Student: The target is a DUF4325 domain-containing protein from Bacillales, and the binder is a nanobody.

Target sequence: MKNNFELEIDNTVTKLAGNPLGKKIYQSQVLKEIDYEKEIMIVFPDRIDTIASSFIQGFFEDMVSKIGVNGIVSQVTIKSSIPDIKDLIVKNLI

Starting nanobody: EVQLLESGGGEVQPGGSLRLSCAASGFTGVFPAMSWYRQAPGKQREWVSTISINGNTRYAESVKGRFTISRDNAKNTLYLQMSSLRAEDTAVYYCAAMRIDRENSKIYQYWGQGTLVTVKP

The two are predicted to dock like this:
Amino acid sequence: MKNNFELEIDNTVTKLAGNPLGKKIYQSQVLKEIDYEKEIMIVFPDRIDTIASSFIQGFFEDMVSKIGVNGIVSQVTIKSSIPDIKDLIVKNLI
Amino acid sequence: EVQLLESGGGEVQPGGSLRLSCAASGFTGVFPAMSWYRQAPGKQREWVSTISINGNTRYAESVKGRFTISRDNAKNTLYLQMSSLRAEDTAVYYCAAMRIDRENSKIYQYWGQGTLVTVKP
Repeated sequence: MKNNFELEIDNTVTKLAGNPLGKKIYQSQVLKEIDYEKEIMIVFPDRIDTIASSFIQGFFEDMVSKIGVNGIVSQVTIKSSIPDIKDLIVKNLI
Repeated sequence: EVQLLESGGGEVQPGGSLRLSCAASGFTGVFPAMSWYRQAPGKQREWVSTISINGNTRYAESVKGRFTISRDNAKNTLYLQMSSLRAEDTAVYYCAAMRIDRENSKIYQYWGQGTLVTVKP
């Protein structure tokens, strides 16, 4: 089965920031179910129009430790209303 | 076309050291990121370390404090200094490089063929 994680974020939030928040969302919604041997899908709600570098670093920390940034490029699909979201994420993890 | 060629692998005793090199050719710029990965027999390939164009480094927890990644941008060469080697470090080590095309946001990945590191029991 595909690893499809539709992130649940407070309906009033349009901007994601903070390493602790990124870690918390990953730990609560992704960590226990993720299978790093398969394709991974991460879905941000369309209303999120900004994702800060600190959030990205916190959220993806475990993925980097397991599959590296190259693995994120190869195995992870990210759905978002933010243009060029994969590029933004990769730049902030280098 | 871009090619990555690893060297410096070999056999070493526990506690020993090795230095791996990765020469890049076919690319005239500087890669935003270069990485080392490794794959032990029967296991999945795992990330070891990454260095950015600005010199920022990251390490897998299993190698932190023992391995040092560095790069020479003028030579387009990546290095991995490995020390305090352990049996679990035995693997084929792969060089990886990544760039992002500014105009179309495409991500290009490049991999070498690997160099074998064996830490004797």

How does this design sit on the target?

Tutor: The model cannot place it with confidence. All structures here are computed, and each change in binding reflects how a prediction rates that variant's interface, with nothing measured. Residues are numbered sequentially along each chain, without an antibody scheme.

Student: What does leucine in place of Met98, in the nanobody's CDR3, do?

Tutor: Methionine has no reliable contacts to compare. The substitution brings a large predicted gain, giving the best design so far. Leu98 rests against the target's Val69 and Asn70, and its compact, branched shape probably suits this helical surface better than flexible methionine.

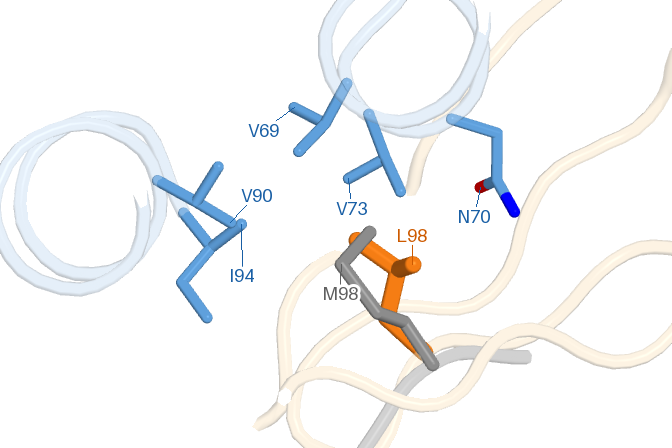
Leucine (orange) in place of Met98 (gray), with target residues in blue, including Val69, Asn70 and Ile94. Here and below, any dashes link polar atoms that lie close in one sampled model; the text follows the consensus of the predictions, so the two can differ.

Student: Building on that, what about phenylalanine in place of Arg58, in CDR2, with valine in place of Leu98?

Tutor: Arg58 lies against target Val64, and Leu98 has the contacts just described. This design is far less likely to bind, by the model, and has no dependable placement. Valine may be too short, or phenylalanine a poor fit, but the effects cannot be separated.

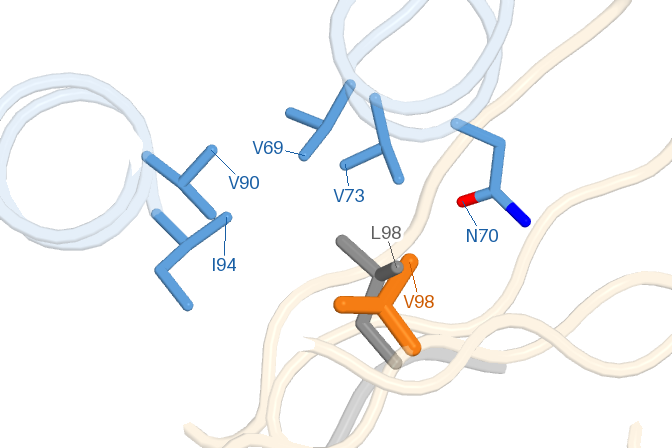
Valine in place of Leu98, with target Val69, Asn70 and Ile94.

Student: And isoleucine in place of Leu98?

Tutor: The prediction is essentially unchanged, so leucine stays. Isoleucine keeps the contacts with target Val69 and Asn70 and adds Ile94, suggesting that either branched side chain of this size fits.

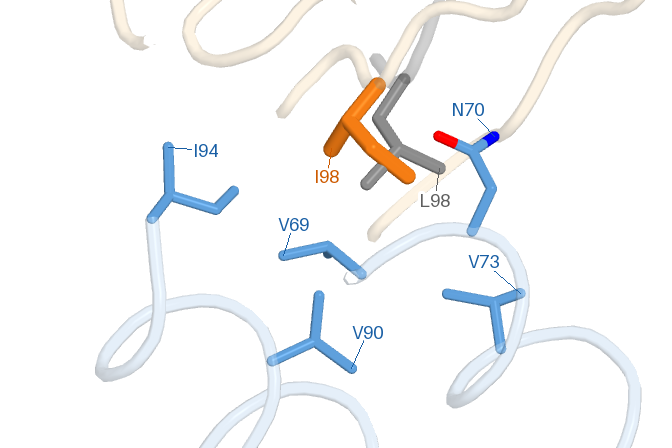
Isoleucine in place of Leu98, with target Val69, Asn70 and Ile94.

Student: What about leucine in place of both Ala96 and Ile107, in CDR3?

Tutor: Ala96 grazes target Asn70, while Ile107 sits against target Asp87 and Val90. The pair causes a large predicted loss and is dropped. The complex becomes uncertain, perhaps because leucine needs more room than alanine, though this design alone cannot assign blame.

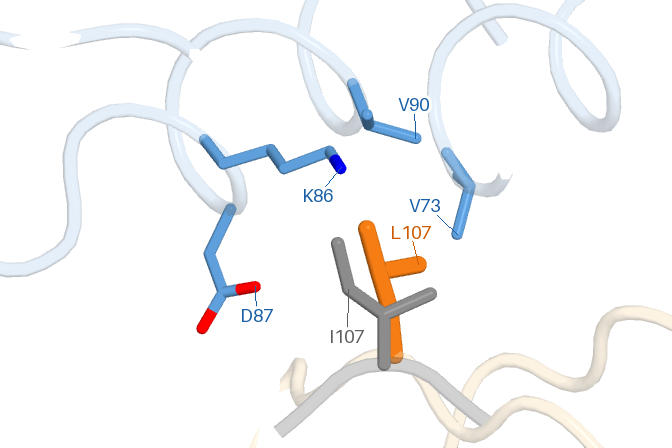
Leucine in place of Ile107, with target Val73, Asp87 and Val90.

Student: Suppose we have glycine in place of Ser105 and asparagine in place of Gln109, also in CDR3.

Tutor: Ser105 brushes target Asp87. Gln109 hydrogen-bonds to target Asn70 and Ser74 and leans on Val73. The predicted effect is neutral, and neither is kept. Gly105 still brushes Asp87, while Asn109 keeps Val73 and bonds to Asn70, including its backbone. The nanobody's Ser35 also gains a hydrogen bond to Asn70, which may help offset losing Ser74.

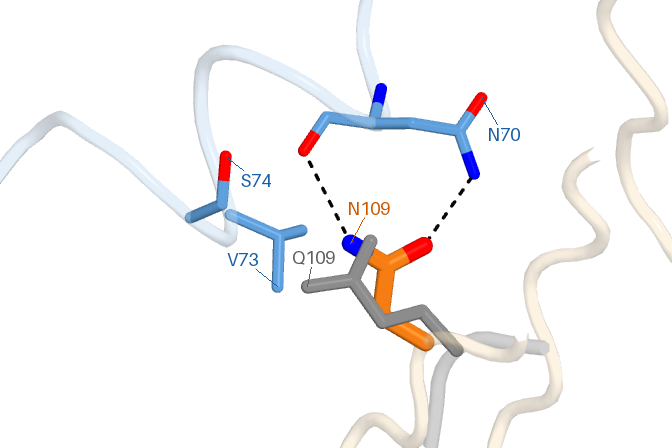
Asparagine in place of Gln109, with target Asn70, Val73 and Ser74.

Student: And asparagine in place of Ser105, with its faint contact to target Asp87?

Tutor: It comes out about level in silico, so serine remains. Asn105 meets target Asp84 and hydrogen-bonds to it, but such a bond may do little more than replace one to water.

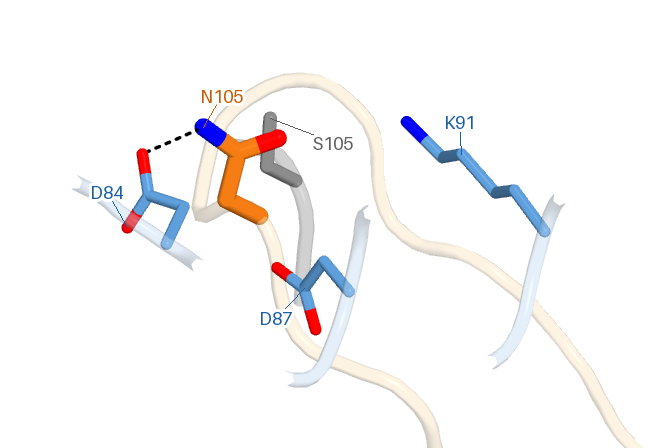
Asparagine in place of Ser105, with target Asp84, Asp87 and Lys91.

Student: What happens with histidine in place of Gln109?

Tutor: That replaces the amide bonded to target Asn70 and Ser74. The design is predicted to bind more weakly, and glutamine stays. Histidine touches target Val73 and Ser74 but makes neither hydrogen bond. Since the asparagine design keeps a bond to Asn70 and holds its ground, that bond seems the more valuable.

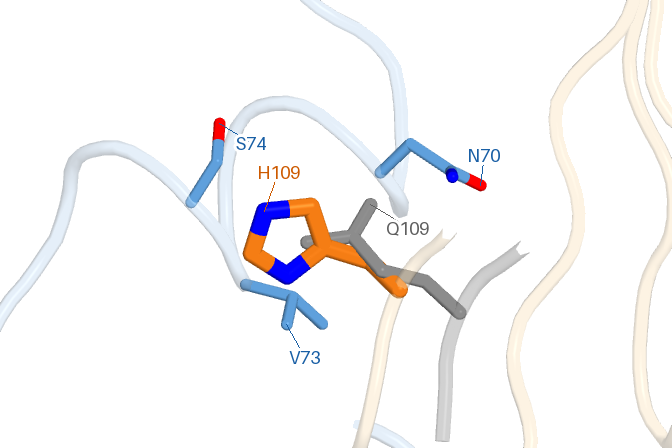
Histidine in place of Gln109, with target Asn70, Val73 and Ser74.

Student: How about lysine in place of Ile100, in CDR3?

Tutor: Ile100 rests on target Lys91. The predicted effect is strongly negative, so it is retained. With lysine, no reliable arrangement emerges, plausibly because a nonpolar contact gives way to two neighboring positive charges.

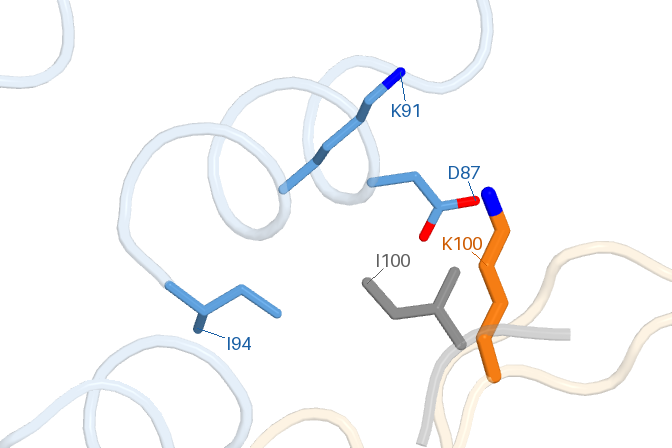
Lysine in place of Ile100, with target Asp87, Lys91 and Ile94.

Student: What does leucine in place of Ala96 do alone, where alanine just reaches target Asn70?

Tutor: It underperforms badly in silico and is set aside. The model again cannot position the nanobody, probably because of crowding near Asn70. This substitution could account for the earlier double-leucine loss, leaving the effect of Leu107 unknown.

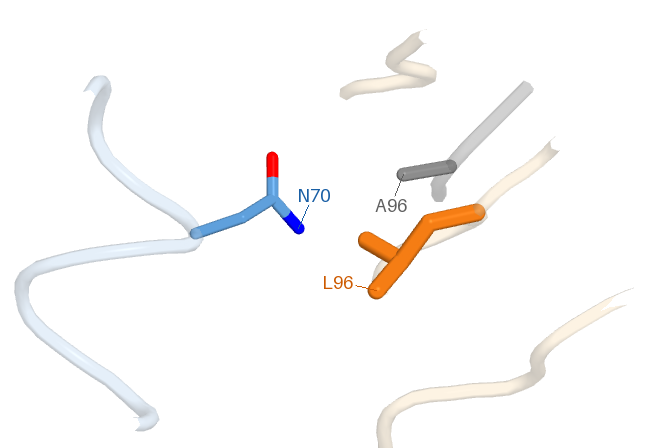
Leucine in place of Ala96, with target Asn70.

Student: And asparagine in place of Ser35, in CDR1?

Tutor: Ser35 also only skims target Asn70. The predicted loss is large, and serine stays. There is no trustworthy structure to explain it, but space around Asn70 may be too tight even for a modestly larger polar group.

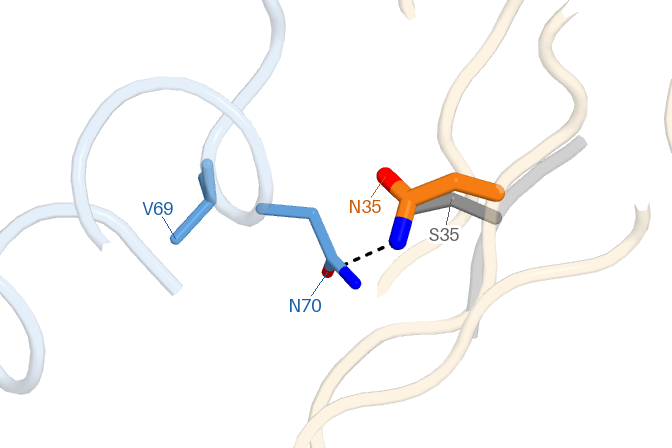
Asparagine in place of Ser35, with target Val69 and Asn70.

Student: What about asparagine in place of Ile107, which lies against target Asp87 and Val90?

Tutor: The model finds that design much less likely to bind, so it is discarded. Its placement is unresolved. A polar amide is presumably a poor partner for the hydrophobic Val90.

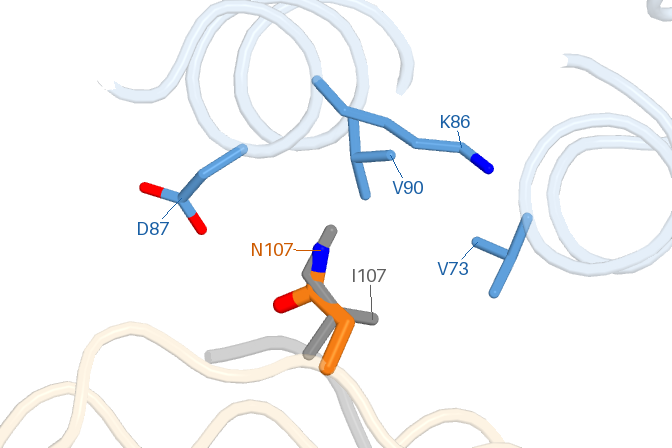
Asparagine in place of Ile107, with target Val73, Asp87 and Val90.

Student: And lysine in place of Arg58, the residue against target Val64?

Tutor: There is no appreciable predicted change, and arginine stays. Lysine makes only glancing contact with target Val64 and Leu93, so close packing here seems dispensable.

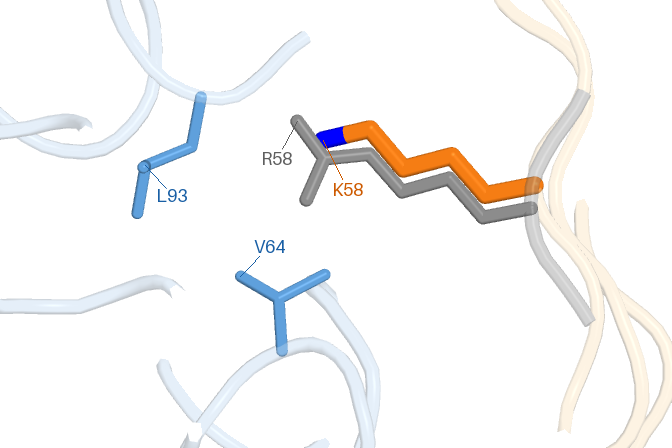
Lysine in place of Arg58, with target Val64 and Leu93.

Student: What follows from glycine in place of Ser105 together with valine in place of Ile107?

Tutor: Both old residues meet target Asp87, serine only faintly, and isoleucine also meets Val90. This design outperforms the best design so far in silico, and both substitutions carry forward. Gly105 makes a backbone hydrogen bond to target Lys91, and Val107 makes one to Asp87 while keeping isoleucine's contacts. The nanobody's Lys106 gains a salt bridge to Asp87, and its Leu98 reaches target Ile94. Smaller residues may let the loop settle closer, but neither substitution is tested alone.

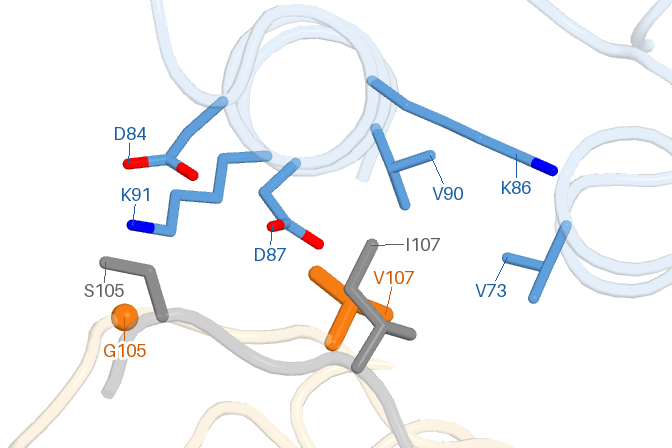
Glycine in place of Ser105 and valine in place of Ile107, with target Asp87, Val90 and Lys91.

Student: From there, what about lysine in place of Gly105 and histidine in place of Lys106?

Tutor: Gly105 has its bond to target Lys91, and Lys106 pairs with target Asp84 and Asp87. The predicted effect is negative, so neither is adopted. Lys105 lies against Asp84, but His106 finds no lasting partner. The nanobody also loses Val107's backbone bond, Ala96's contact with target Asn70 and Leu98's with target Ile94. Lost salt bridges, lost glycine flexibility or both could be responsible.

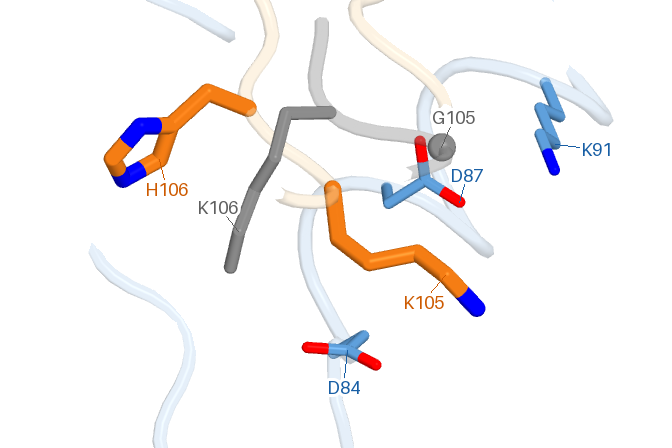
Lysine in place of Gly105 and histidine in place of Lys106, with target Asp84, Asp87 and Lys91.

Student: How does tyrosine in place of Ser52, in CDR2, fare?

Tutor: Ser52 has no consistent contact with the target. The tyrosine design is predicted to bind more tightly and becomes the best design so far. Tyr52 reaches target Val69 and Ile94, and the nanobody's Ile100 now meets Ile94 too. The ring probably covers hydrophobic surface beyond serine's reach.

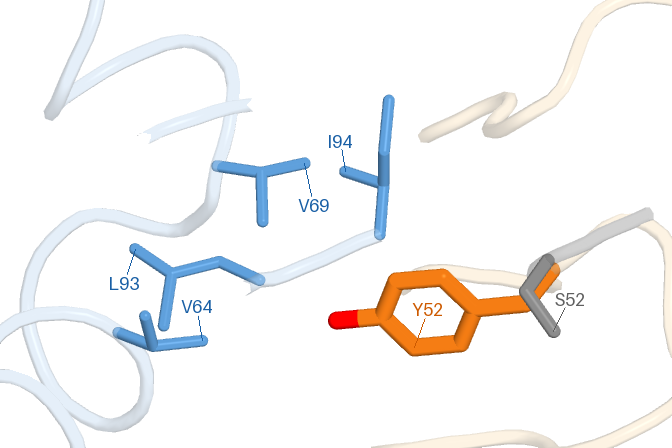
Tyrosine in place of Ser52, with target Val69, Leu93 and Ile94.

Student: And valine in place of Tyr52, which spans target Val69 and Ile94?

Tutor: That gives a predicted loss, so tyrosine stays. Valine keeps only Ile94, suggesting that this position needs reach as well as hydrophobicity.

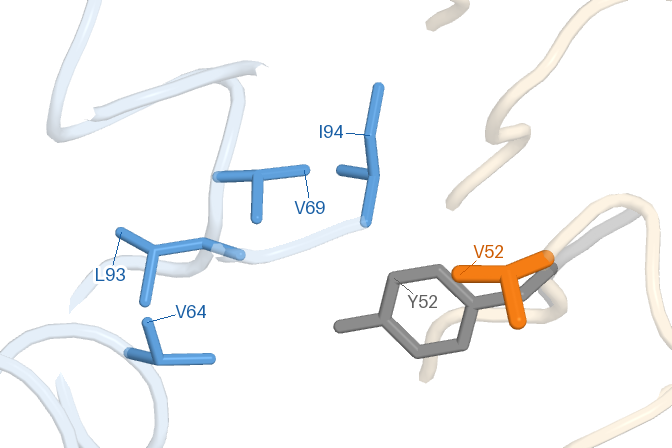
Valine in place of Tyr52, with target Val69, Leu93 and Ile94.

Student: Which design ranks highest overall?

Tutor: The one with leucine in place of Met98, glycine in place of Ser105, valine in place of Ile107 and tyrosine in place of Ser52. By the model, it is far more likely to bind than the start, and its interface is confidently predicted.

Its sequence: EVQLLESGGGEVQPGGSLRLSCAASGFTGVFPAMSWYRQAPGKQREWVSTIYINGNTRYAESVKGRFTISRDNAKNTLYLQMSSLRAEDTAVYYCAALRIDRENGKVYQYWGQGTLVTVKP

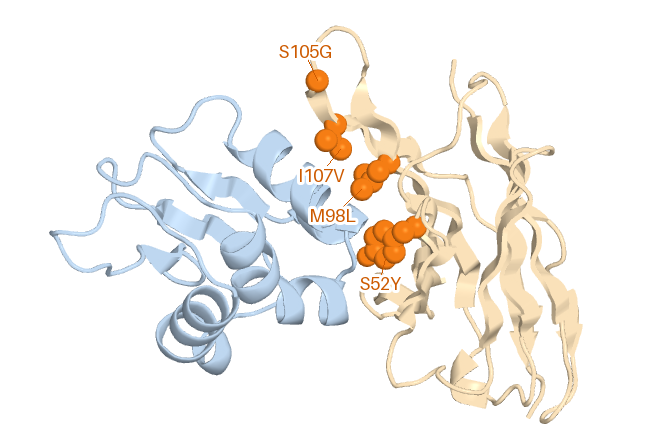
The whole final complex, with the target pale blue, the nanobody pale orange and side chains that differ from the start as orange spheres.

Student: So what does this target want from a binder?

Tutor: The predictions favor nonpolar cover over the target's Val69, Val73, Val90 and Ile94. On the nanobody, that means leucine or isoleucine at 98, isoleucine at 100, a far-reaching ring at 52, and valine at 107 paired with glycine at 105. They also favor an amide at 109 bonding to target Asn70, and probably lysine at 106 facing target Asp84 and Asp87.

The framework contributes too, though no substitution tests it. Its Tyr37 hydrogen-bonds to the target backbone at Ile67, Asn70 and Gly71, its Trp47 covers target Ser65, Ile67 and Gly68, and its Trp111 meets target Asn70.

The predictions argue against enlarging the nanobody's Ser35 or Ala96 beside that asparagine, and against lysine at 100, asparagine at 107 or histidine at 109.